Student: The target is beta-hydroxyacyl-(acyl-carrier-protein) dehydratase from Helicobacter: MTPLLQQLTINHIQALTADAYPYLYVDRITELKPGEYVKGYKNVTFNEWFFPTHFKDDPIMPGMLQIEALTQLFTYVFLTLPGNEKKPINILEVDGVKLRQRVVPGQKLEMEVETLSWKRGIGIGKGKGMVENKVVCEGQIKICMPDMLKNIVPKELK

The starting binder is this nanobody: EVQLVESGGGLVQPGGSLRLSCAASGFTFSDSTMSWVRQAPGKGLEWIGRILVSDFVLYNPSLKSLVTISRDNSKNTLYLQMNSLRAEDTATYYCARDVPNRPNTFDIWGQGTTVTVSS

Here is the predicted structure of the unmutated complex.
Amino acid sequence: MTPLLQQLTINHIQALTADAYPYLYVDRITELKPGEYVKGYKNVTFNEWFFPTHFKDDPIMPGMLQIEALTQLFTYVFLTLPGNEKKPINILEVDGVKLRQRVVPGQKLEMEVETLSWKRGIGIGKGKGMVENKVVCEGQIKICMPDMLKNIVPKELK
Amino acid sequence: EVQLVESGGGLVQPGGSLRLSCAASGFTFSDSTMSWVRQAPGKGLEWIGRILVSDFVLYNPSLKSLVTISRDNSKNTLYLQMNSLRAEDTATYYCARDVPNRPNTFDIWGQGTTVTVSS
């Protein structure tokens, strides 16, 4: 049975990912099964670096940073597999993005990502973000872990 | 020969503490992700936690407050510190090497060391 992990703090997250302040948008992992799914959140505060310019007098968390937060959360599904800590992960594709409601200072952006496929270092996940149990953003995310591609493919190209 | 050997088990009173050791040989210990797993009498295997190559540890949430996993790469030794032991912690304790990129697969197991908590 796949281990269940719960309540991973920012210290756990920083040990797993190469992402760092101020481009790290996940505060806590609440539930994670490596290779399968992840749940977590970001507290959205007025002190975020992007509110001074997005937008003056109308602070709204950029929708693409909501998708970035989902993407970062998704990477933890694979970074928690044995041997994968700190490995680089690249975004390959984001598809079917819907930004349904604004996210503003004082809200908690709760996020879930379910793995649809993890093969040969390429992961596909379906993610959503919620505020007060209402979906505010969603999308399908494709990522790769290039180090696993090197392990599968000979140095000479196919 | 690849080998894991646990030691430090024994009888302990409720509320007591115990440190288990796991001596590794025959592979590059410092490059391996390692786990502790236990099995209570008549029960299935229970995963305790996993130490990453960086020495950061991921714990089973039900045991997180009771255990500390660490290792000493210079001695090729994995440790399990257990505190505030209760009768339900009576089990055989195993160290195991995690298979890379597999969430619940172990390719090397020790023979285990038995911990008995009794009053």
């Amino acid at each position: 049975m796949t281990p269940l992990l719960q309540q991973l703090t920012i210290n756990h997250i920083q040990a797993l990912t190469a992402d760092a302040y101020p481009y790290l948008y996940v505060d806590r992992i609440t539930e994670l099964k490596p290779g399968e799914y992840v749940k977590g959140y970001k507290n959205v505060t007025f002190n975020e670096w992007f509110f001074p310019t997005h937008f003056k007098d109308d602070p709204i968390m950029p929708g693409m940073l909501q998708i970035e937060a989902l993407t970062q959360l998704f990477t933890y599904v694979f970074l928690t597999l044995p041997g994968n800590e700190k490995k680089p992960i690249n975004i390959l594709e984001v598809d079917g993005v819907k930004l349904r409601q604004r996210v503003v200072p004082g809200q908690k952006l709760e996020m879930e990502v379910e793995t649809l496929s993890w093969k040969r270092g390429i992961g596909i996940g379906k993610g959503k973000g919620m505020v007060e149990n209402k979906v505010v953003c969603e999308g399908q995310i494709k990522i790769c872990m290039p180090d696993m591609l090197k392990n599968i493919v000979p140095k000479e190209l196919k | 020969e690849v080998q894991l050997v646990e030691s430090g088990g024994g009888l302990v009173q409720p509320g007591g503490s115990l440190r288990l050791s796991c001596a590794a040989s025959g592979f590059t210990f410092s490059d391996s992700t390692m786990s502790w797993v236990r099995q209570a009498p008549g029960k299935g295997l229970e995963w305790i936690g996993r130490i990453l190559v960086s020495d950061f540890v991921l714990y089973n949430p039900s045991l997180k407050s009771l255990v500390t996993i660490s290792r000493d790469n210079s001695k090729n030794t994995l440790y399990l510190q257990m505190n505030s032991l209760r009768a339900e912690d009576t089990a055989t304790y195993y160290c195991a090497r995690d298979v890379p990129n597999r969430p619940n697969t172990f390719d090397i197991w020790g023979q285990g060391t038995t911990v008995t908590v009794s009053s």

Where do they meet?

Tutor: Every structure and outcome here is a model's prediction, plausible but not verified by measurement. Numbering runs sequentially along each chain, without an antibody scheme.

The target's Leu81 to Glu85 loop meets all three CDRs, the nanobody's binding loops, with binder Thr33, Arg50, Asp98 and Asn101 gathered around target Pro82. CDR2 also lies against the target helix bearing His12 and Ala15. CDR3 and framework residues Trp47 and Pro61 meet the target's N-terminal stretch.

Student: The starting design is our parent sequence, the best so far, against which a trial is compared. The first trial is p.Val57Thr + p.Asp98Tyr + p.Asn101Leu. What happens?

Tutor: Val57 grazes target His12, and Asp98 rests on target Pro82. Asn101 shares a backbone hydrogen bond with that proline, bonds to target Asn84 and touches target Met148. Predicted binding is greatly reduced, and the variant has no reliable placement. Leucine lacks asparagine's hydrogen-bonding amide, which may matter, though any of the substitutions could be responsible.

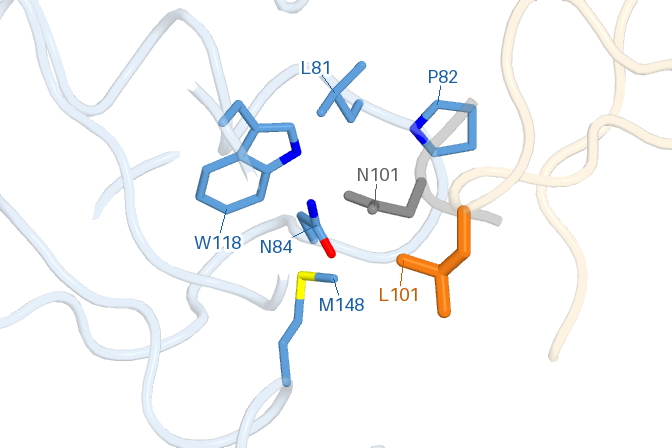
The p.Asn101Leu substitution is overlaid on the parent pose, with the old side chain gray, the new one orange, and target Leu81, Pro82, Asn84, Trp118 and Met148 blue. In every panel, a dashed line is a polar contact in that particular model; the discussion ignores those that don't recur across predictions.

Student: What about p.Phe56Glu + p.Asn104Ser?

Tutor: Phe56 lies against target Asn11, His12 and Ala15. Asn104 touches target Met1 and Thr2 and hydrogen-bonds to the Met1 backbone. The variant ranks far lower, its contacts uncertain. Glutamate may be costly to bury against the helix, and serine may be too short to reach that backbone.

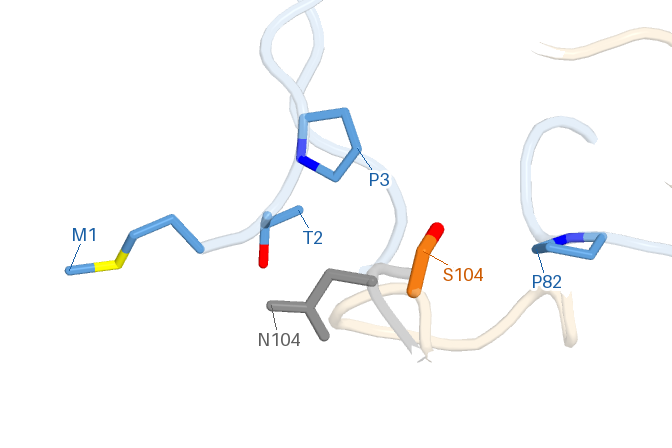
Target Met1, Thr2 and Pro3 appear beside p.Asn104Ser, overlaid on the parent pose.

Student: How does p.Leu52Phe + p.Val99Ser + p.Pro103Phe fare?

Tutor: Leu52 leans on target Glu85, Val99 brushes target Pro82, and Pro103 sits among target Thr2, Pro34 and Leu81. This is expected to be a much weaker binder, with no dependable pose. Proline is compact and restricts the backbone, so replacing it could disturb both the fit and the shape of CDR3.

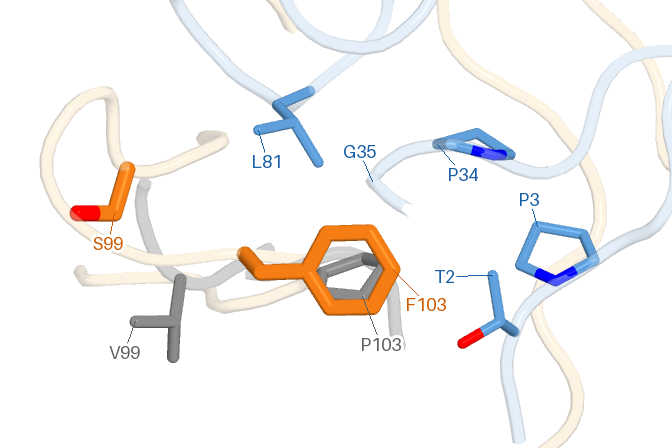
The p.Pro103Phe + p.Val99Ser substitutions are shown with target Thr2, Pro34 and Leu81.

Student: And p.Thr33Leu + p.Val53Tyr + p.Ser54Asn?

Tutor: Thr33 touches target Pro82 and hydrogen-bonds to the backbone of target Gly83. Val53 skims target Glu85, to which Ser54 hydrogen-bonds, partly through its backbone. Predicted binding falls sharply, and no clear arrangement emerges. All three side chains grow, so they may crowd the target loop.

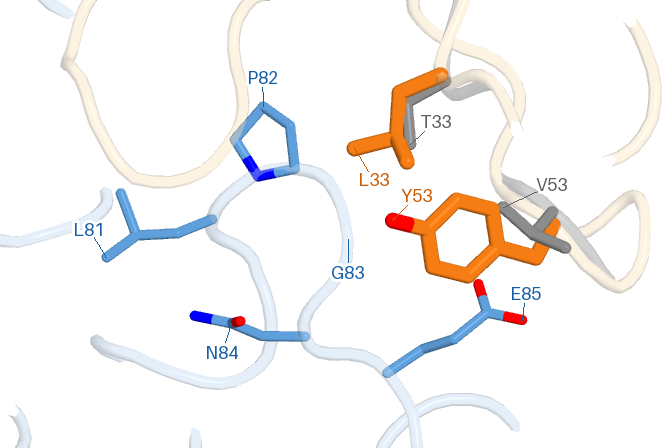
An overlay on the parent pose shows p.Val53Tyr + p.Thr33Leu near target Pro82, Gly83 and Glu85.

Student: What does p.Thr33Trp + p.Phe56Leu + p.Val99Ser do?

Tutor: Thr33 and, faintly, Val99 meet target Pro82, while Phe56 covers the helix around target His12. The trial ranks far below the parent sequence and yields no trustworthy contacts. Tryptophan may be too bulky at position 33, but this combination cannot tell us how each substitution acts alone.

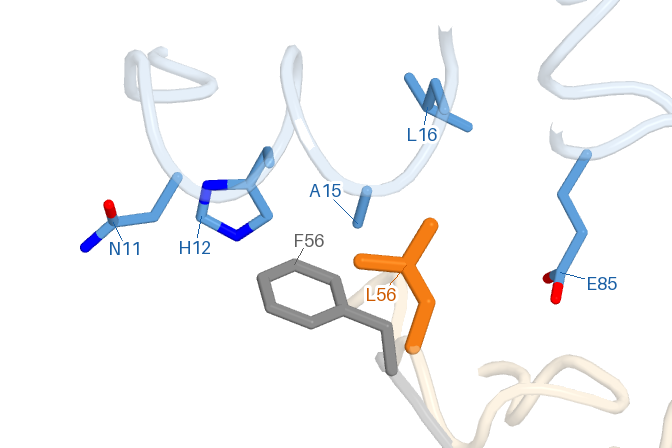
The p.Phe56Leu substitution is laid onto the parent pose beside target His12, Ala15 and Leu16.

Student: What comes of p.Arg50Lys + p.Asn101Gly?

Tutor: Arg50 rests against target Pro82, and Asn101 engages target Pro82, Asn84 and Met148. Much weaker binding is expected, and the pose is unresolved. Lysine keeps the charge but lacks arginine's flat guanidinium group, while glycine removes a side chain and loosens the backbone. Either might weaken the hold on the target loop.

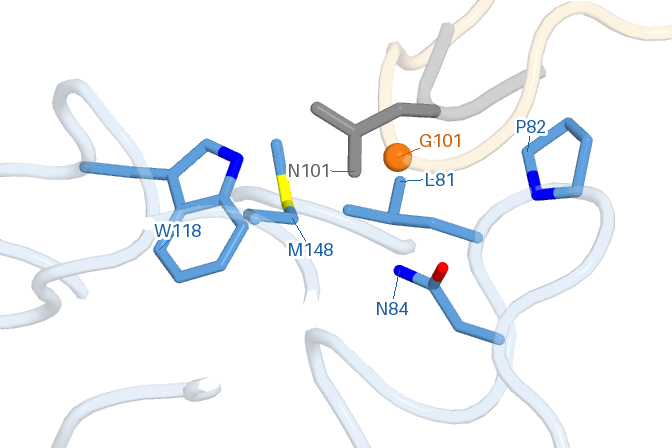
Target Pro82, Asn84 and Met148 are drawn around p.Asn101Gly.

Student: How about p.Ser54Gly + p.Asn104His?

Tutor: Both original residues make hydrogen bonds, Ser54 to target Glu85 and Asn104 to the backbone of target Met1. Predicted binding is strongly reduced, without a settled placement. Glycine has no hydroxyl to offer a carboxylate, and histidine's ring may present its donor in an unsuitable direction.

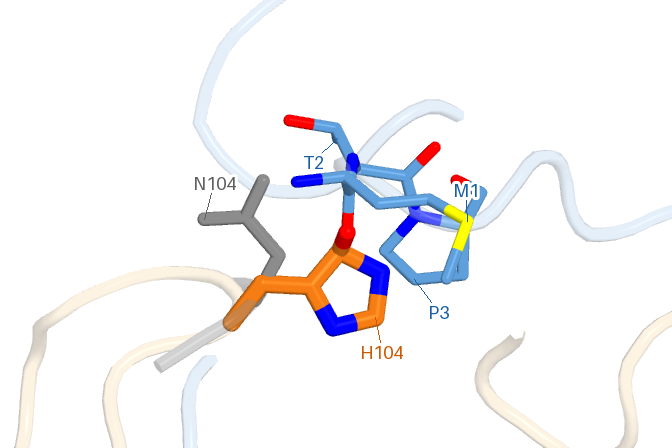
The p.Asn104His substitution appears with target Met1, Thr2 and Pro3.

Student: What happens with p.Ser54Asp + p.Asn101Thr + p.Arg102Asp?

Tutor: Ser54 bonds to target Glu85, and Asn101 to target Pro82 and Asn84. Arg102 only brushes target Leu81 and Pro82. This variant ranks much lower, and its interface cannot be read. Aspartate at 54 would put a negative charge beside the target's glutamate, so repulsion is plausible, on top of losing the amide at 101.

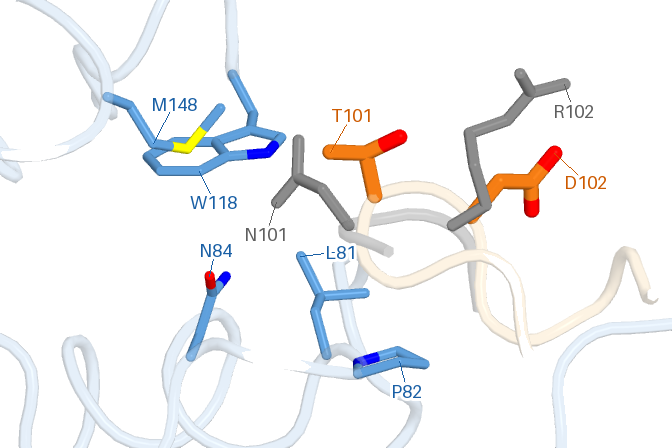
Overlaid on the parent pose, p.Asn101Thr + p.Arg102Asp lies near target Leu81, Pro82, Asn84 and Met148.

Student: And p.Ser54Glu + p.Asn104Gly?

Tutor: These again replace the hydrogen-bond partners of target Glu85 and Met1. The result is expected to bind far more weakly, with no reliable pose. Like charges may clash at position 54, and glycine leaves no side chain to meet the target's N-terminus.

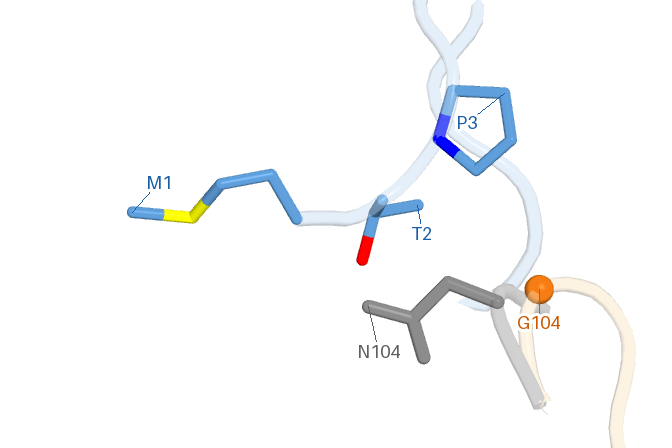
Target Met1, Thr2 and Pro3 accompany p.Asn104Gly, laid onto the parent pose.

Student: How does p.Asp31Ser + p.Thr33Val + p.Phe56Leu compare?

Tutor: Asp31 has no consistent contact. Thr33 meets target Pro82 and Gly83, and Phe56 meets target Asn11, His12 and Ala15. Predicted binding is greatly improved, and all three substitutions enter the parent sequence.

Ser31 still has no steady partner. Val33 stays against target Pro82 without the Gly83 hydrogen bond. Leu56 keeps target His12 and Ala15 and trades Asn11 for Leu16. Valine is about threonine's size but nonpolar, which may suit a proline ring, and leucine may fit the helix's nonpolar patch better. No single substitution can take the credit. Leu56 also appeared in the poorly ranked trial with Trp33 and Ser99, so its companions matter.

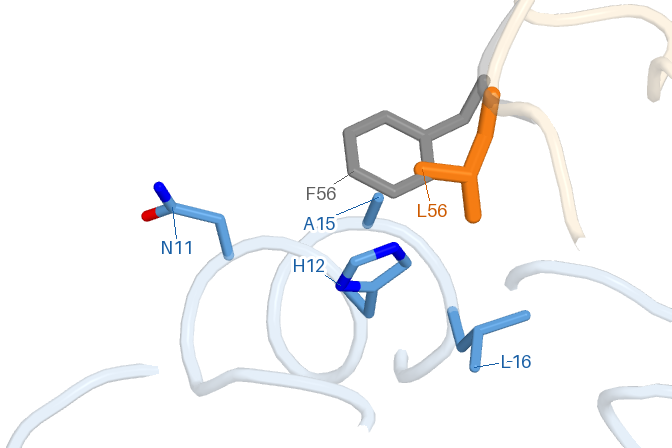
The p.Phe56Leu substitution is shown against target Asn11, His12, Ala15 and Leu16.

Student: What does p.Leu58Ile + p.Pro103Gly do to this parent sequence?

Tutor: Leu58 touches target Leu5 and Thr80, and Pro103 touches target Thr2, Pro34 and Leu81. The variant ranks far lower and cannot be placed with confidence. Isoleucine branches closer to the backbone and may fit differently, while glycine probably costs CDR3 both proline's contact surface and its stiffness.

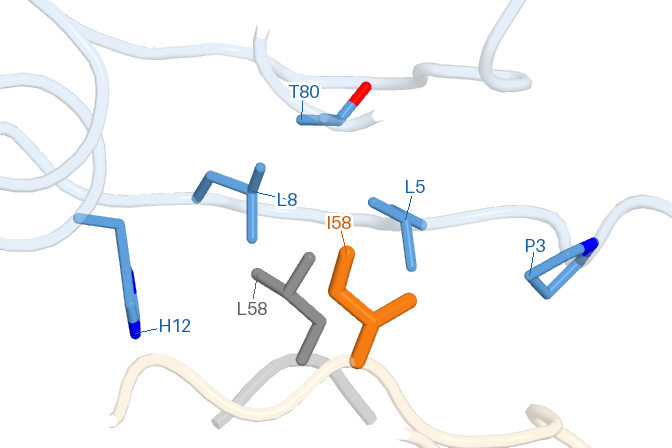
Target Leu5, Leu8, His12 and Thr80 are drawn around p.Leu58Ile.

Student: What about p.Leu56Phe + p.Asn101Glu + p.Pro103Phe?

Tutor: Leu56 lies on target His12, Ala15 and Leu16. Asn101 bonds to target Pro82 and Asn84, and Pro103 nestles by target Pro34 and Leu81. Predicted binding is heavily reduced, leaving no clear interface. Phe56 allowed a defined pose in the starting design, so the CDR3 substitutions seem likelier causes of losing it.

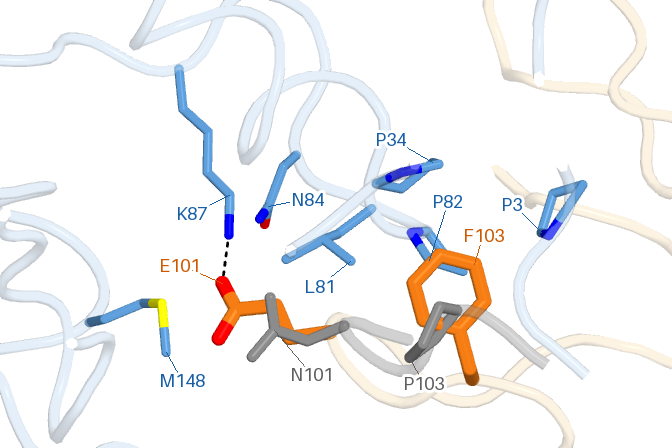
The p.Asn101Glu + p.Pro103Phe substitutions appear with target Pro34, Leu81, Pro82, Asn84 and Met148.

Student: And p.Leu58Phe + p.Arg102Gln?

Tutor: Leu58 rests on target Leu5 and Thr80, while Arg102 grazes target Leu81 and Pro82. This trial ranks higher, and both substitutions join the parent sequence.

Phe58 keeps leucine's partners and also reaches target Leu8, His12 and Leu16. Gln102 remains as peripheral as the arginine. The aromatic ring probably fills a largely hydrophobic hollow more completely, although a contribution from removing the charge at 102 cannot be excluded.

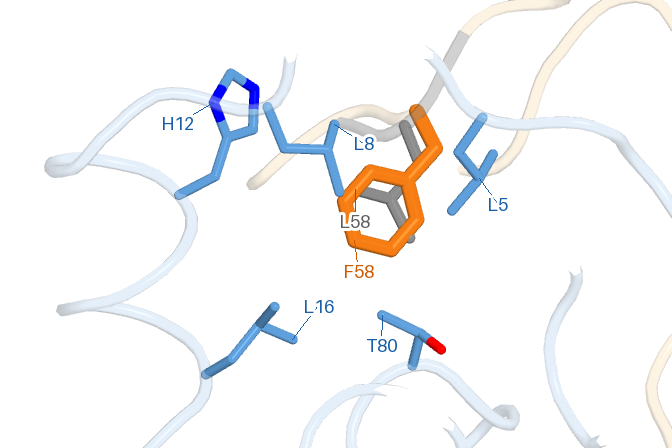
The p.Leu58Phe substitution sits among target Leu5, Leu8, His12, Leu16 and Thr80.

Student: How does p.Phe58Leu + p.Val99Phe fare?

Tutor: Phe58 spans that hollow, and Val99 just reaches target Pro82. The variant is expected to be a much weaker binder. Leu58 now contacts only target Leu5, and Phe99 gains no real hold on the proline. The lost contacts support the case for a ring at 58, but the drop exceeds the preceding gain, so bulk at 99 may also hurt.

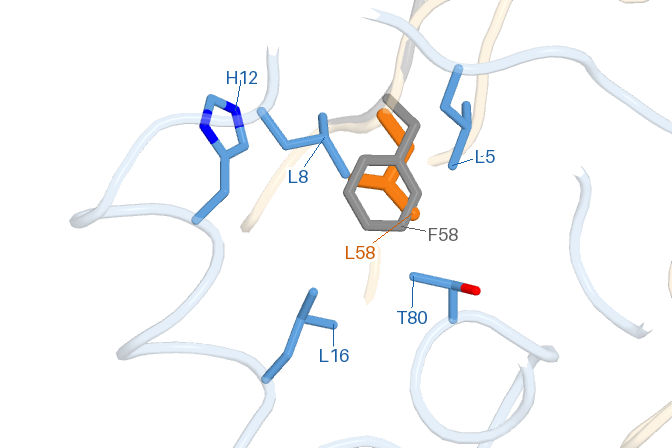
Target Leu5, Leu8, His12, Leu16 and Thr80 are shown with p.Phe58Leu.

Student: What happens with p.Ser54Pro + p.Leu56Ile + p.Asn101Trp?

Tutor: In this parent sequence, Ser54 bonds to target Glu85, Leu56 touches target His12 and Ala15, and Asn101 engages target Pro82, Asn84 and Met148. Predicted binding drops steeply, and the pose is uncertain. Proline has neither a hydroxyl nor a backbone NH to donate, and tryptophan may overfill asparagine's place. The effect of isoleucine cannot be separated.

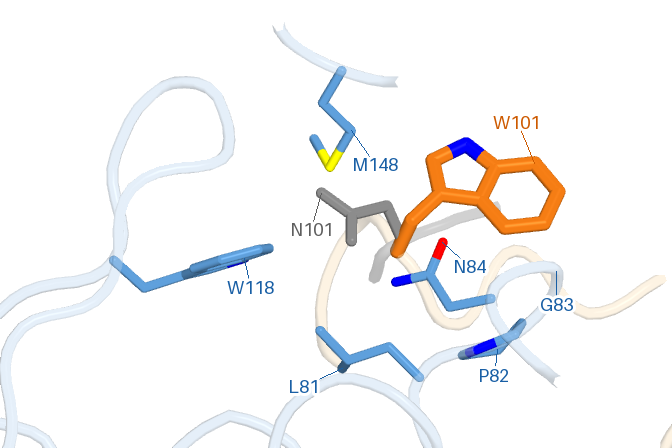
An overlay on the parent pose shows p.Asn101Trp near target Pro82, Asn84, Trp118 and Met148.

Student: What comes of p.Val99Trp + p.Asn101Ile + p.Asn104Tyr?

Tutor: Val99 skims target Pro82, Asn101 bonds to that proline and target Asn84, and Asn104 holds target Met1 and Thr2. The trial ranks far lower, with no dependable contacts. Larger, more hydrophobic side chains probably sacrifice the amides' hydrogen bonds and may crowd CDR3.

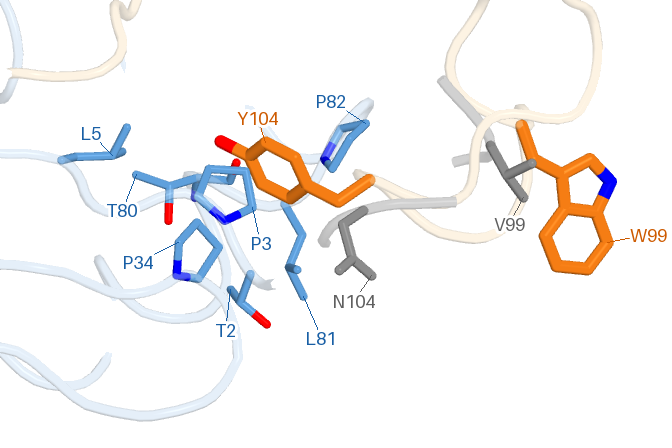
Target Thr2, Pro3, Leu81 and Pro82 appear beside p.Asn104Tyr + p.Val99Trp, overlaid on the parent pose.

Student: Which design ranks highest overall?

Tutor: The one carrying p.Asp31Ser + p.Thr33Val + p.Phe56Leu + p.Leu58Phe + p.Arg102Gln. It ranks far above the start, and its interface is predicted with confidence. Its sequence is: EVQLVESGGGLVQPGGSLRLSCAASGFTFSSSVMSWVRQAPGKGLEWIGRILVSDLVFYNPSLKSLVTISRDNSKNTLYLQMNSLRAEDTATYYCARDVPNQPNTFDIWGQGTTVTVSS

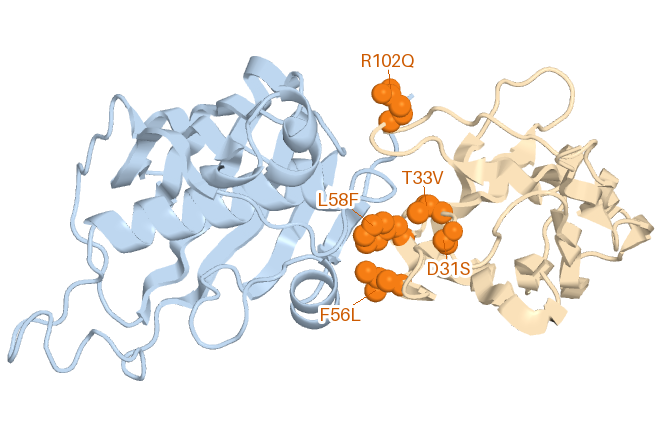
The whole complex shows the target in pale blue and the binder in pale orange, with side chains that differ from the start as orange spheres.

Student: So what does this target want from a binder?

Tutor: The predictions favor nonpolar side chains of a fitting size: Phe58 among target Leu5, Leu8, His12, Leu16 and Thr80, Leu56 on target His12 and Ala15, and a compact Val33 on target Pro82. They also favor keeping small polar partners, with Ser54 for target Glu85, Asn101 for target Pro82 and Asn84, and Asn104 for target Met1, along with a rigid Pro103 against target Pro34 and Leu81.

Binder Arg50, Leu52 and Asp98 line the target loop, and Trp47 and Pro61, never varied, meet the N-terminal stretch. Binder positions 31 and 102 make little contact.

The predictions disfavor acids at 54 or 56, bulk at 33 or 99, and replacing Ser54, Asn101, Pro103 or Asn104. Because every trial combines substitutions, these preferences are inferences, best supported where different replacements repeatedly point the same way.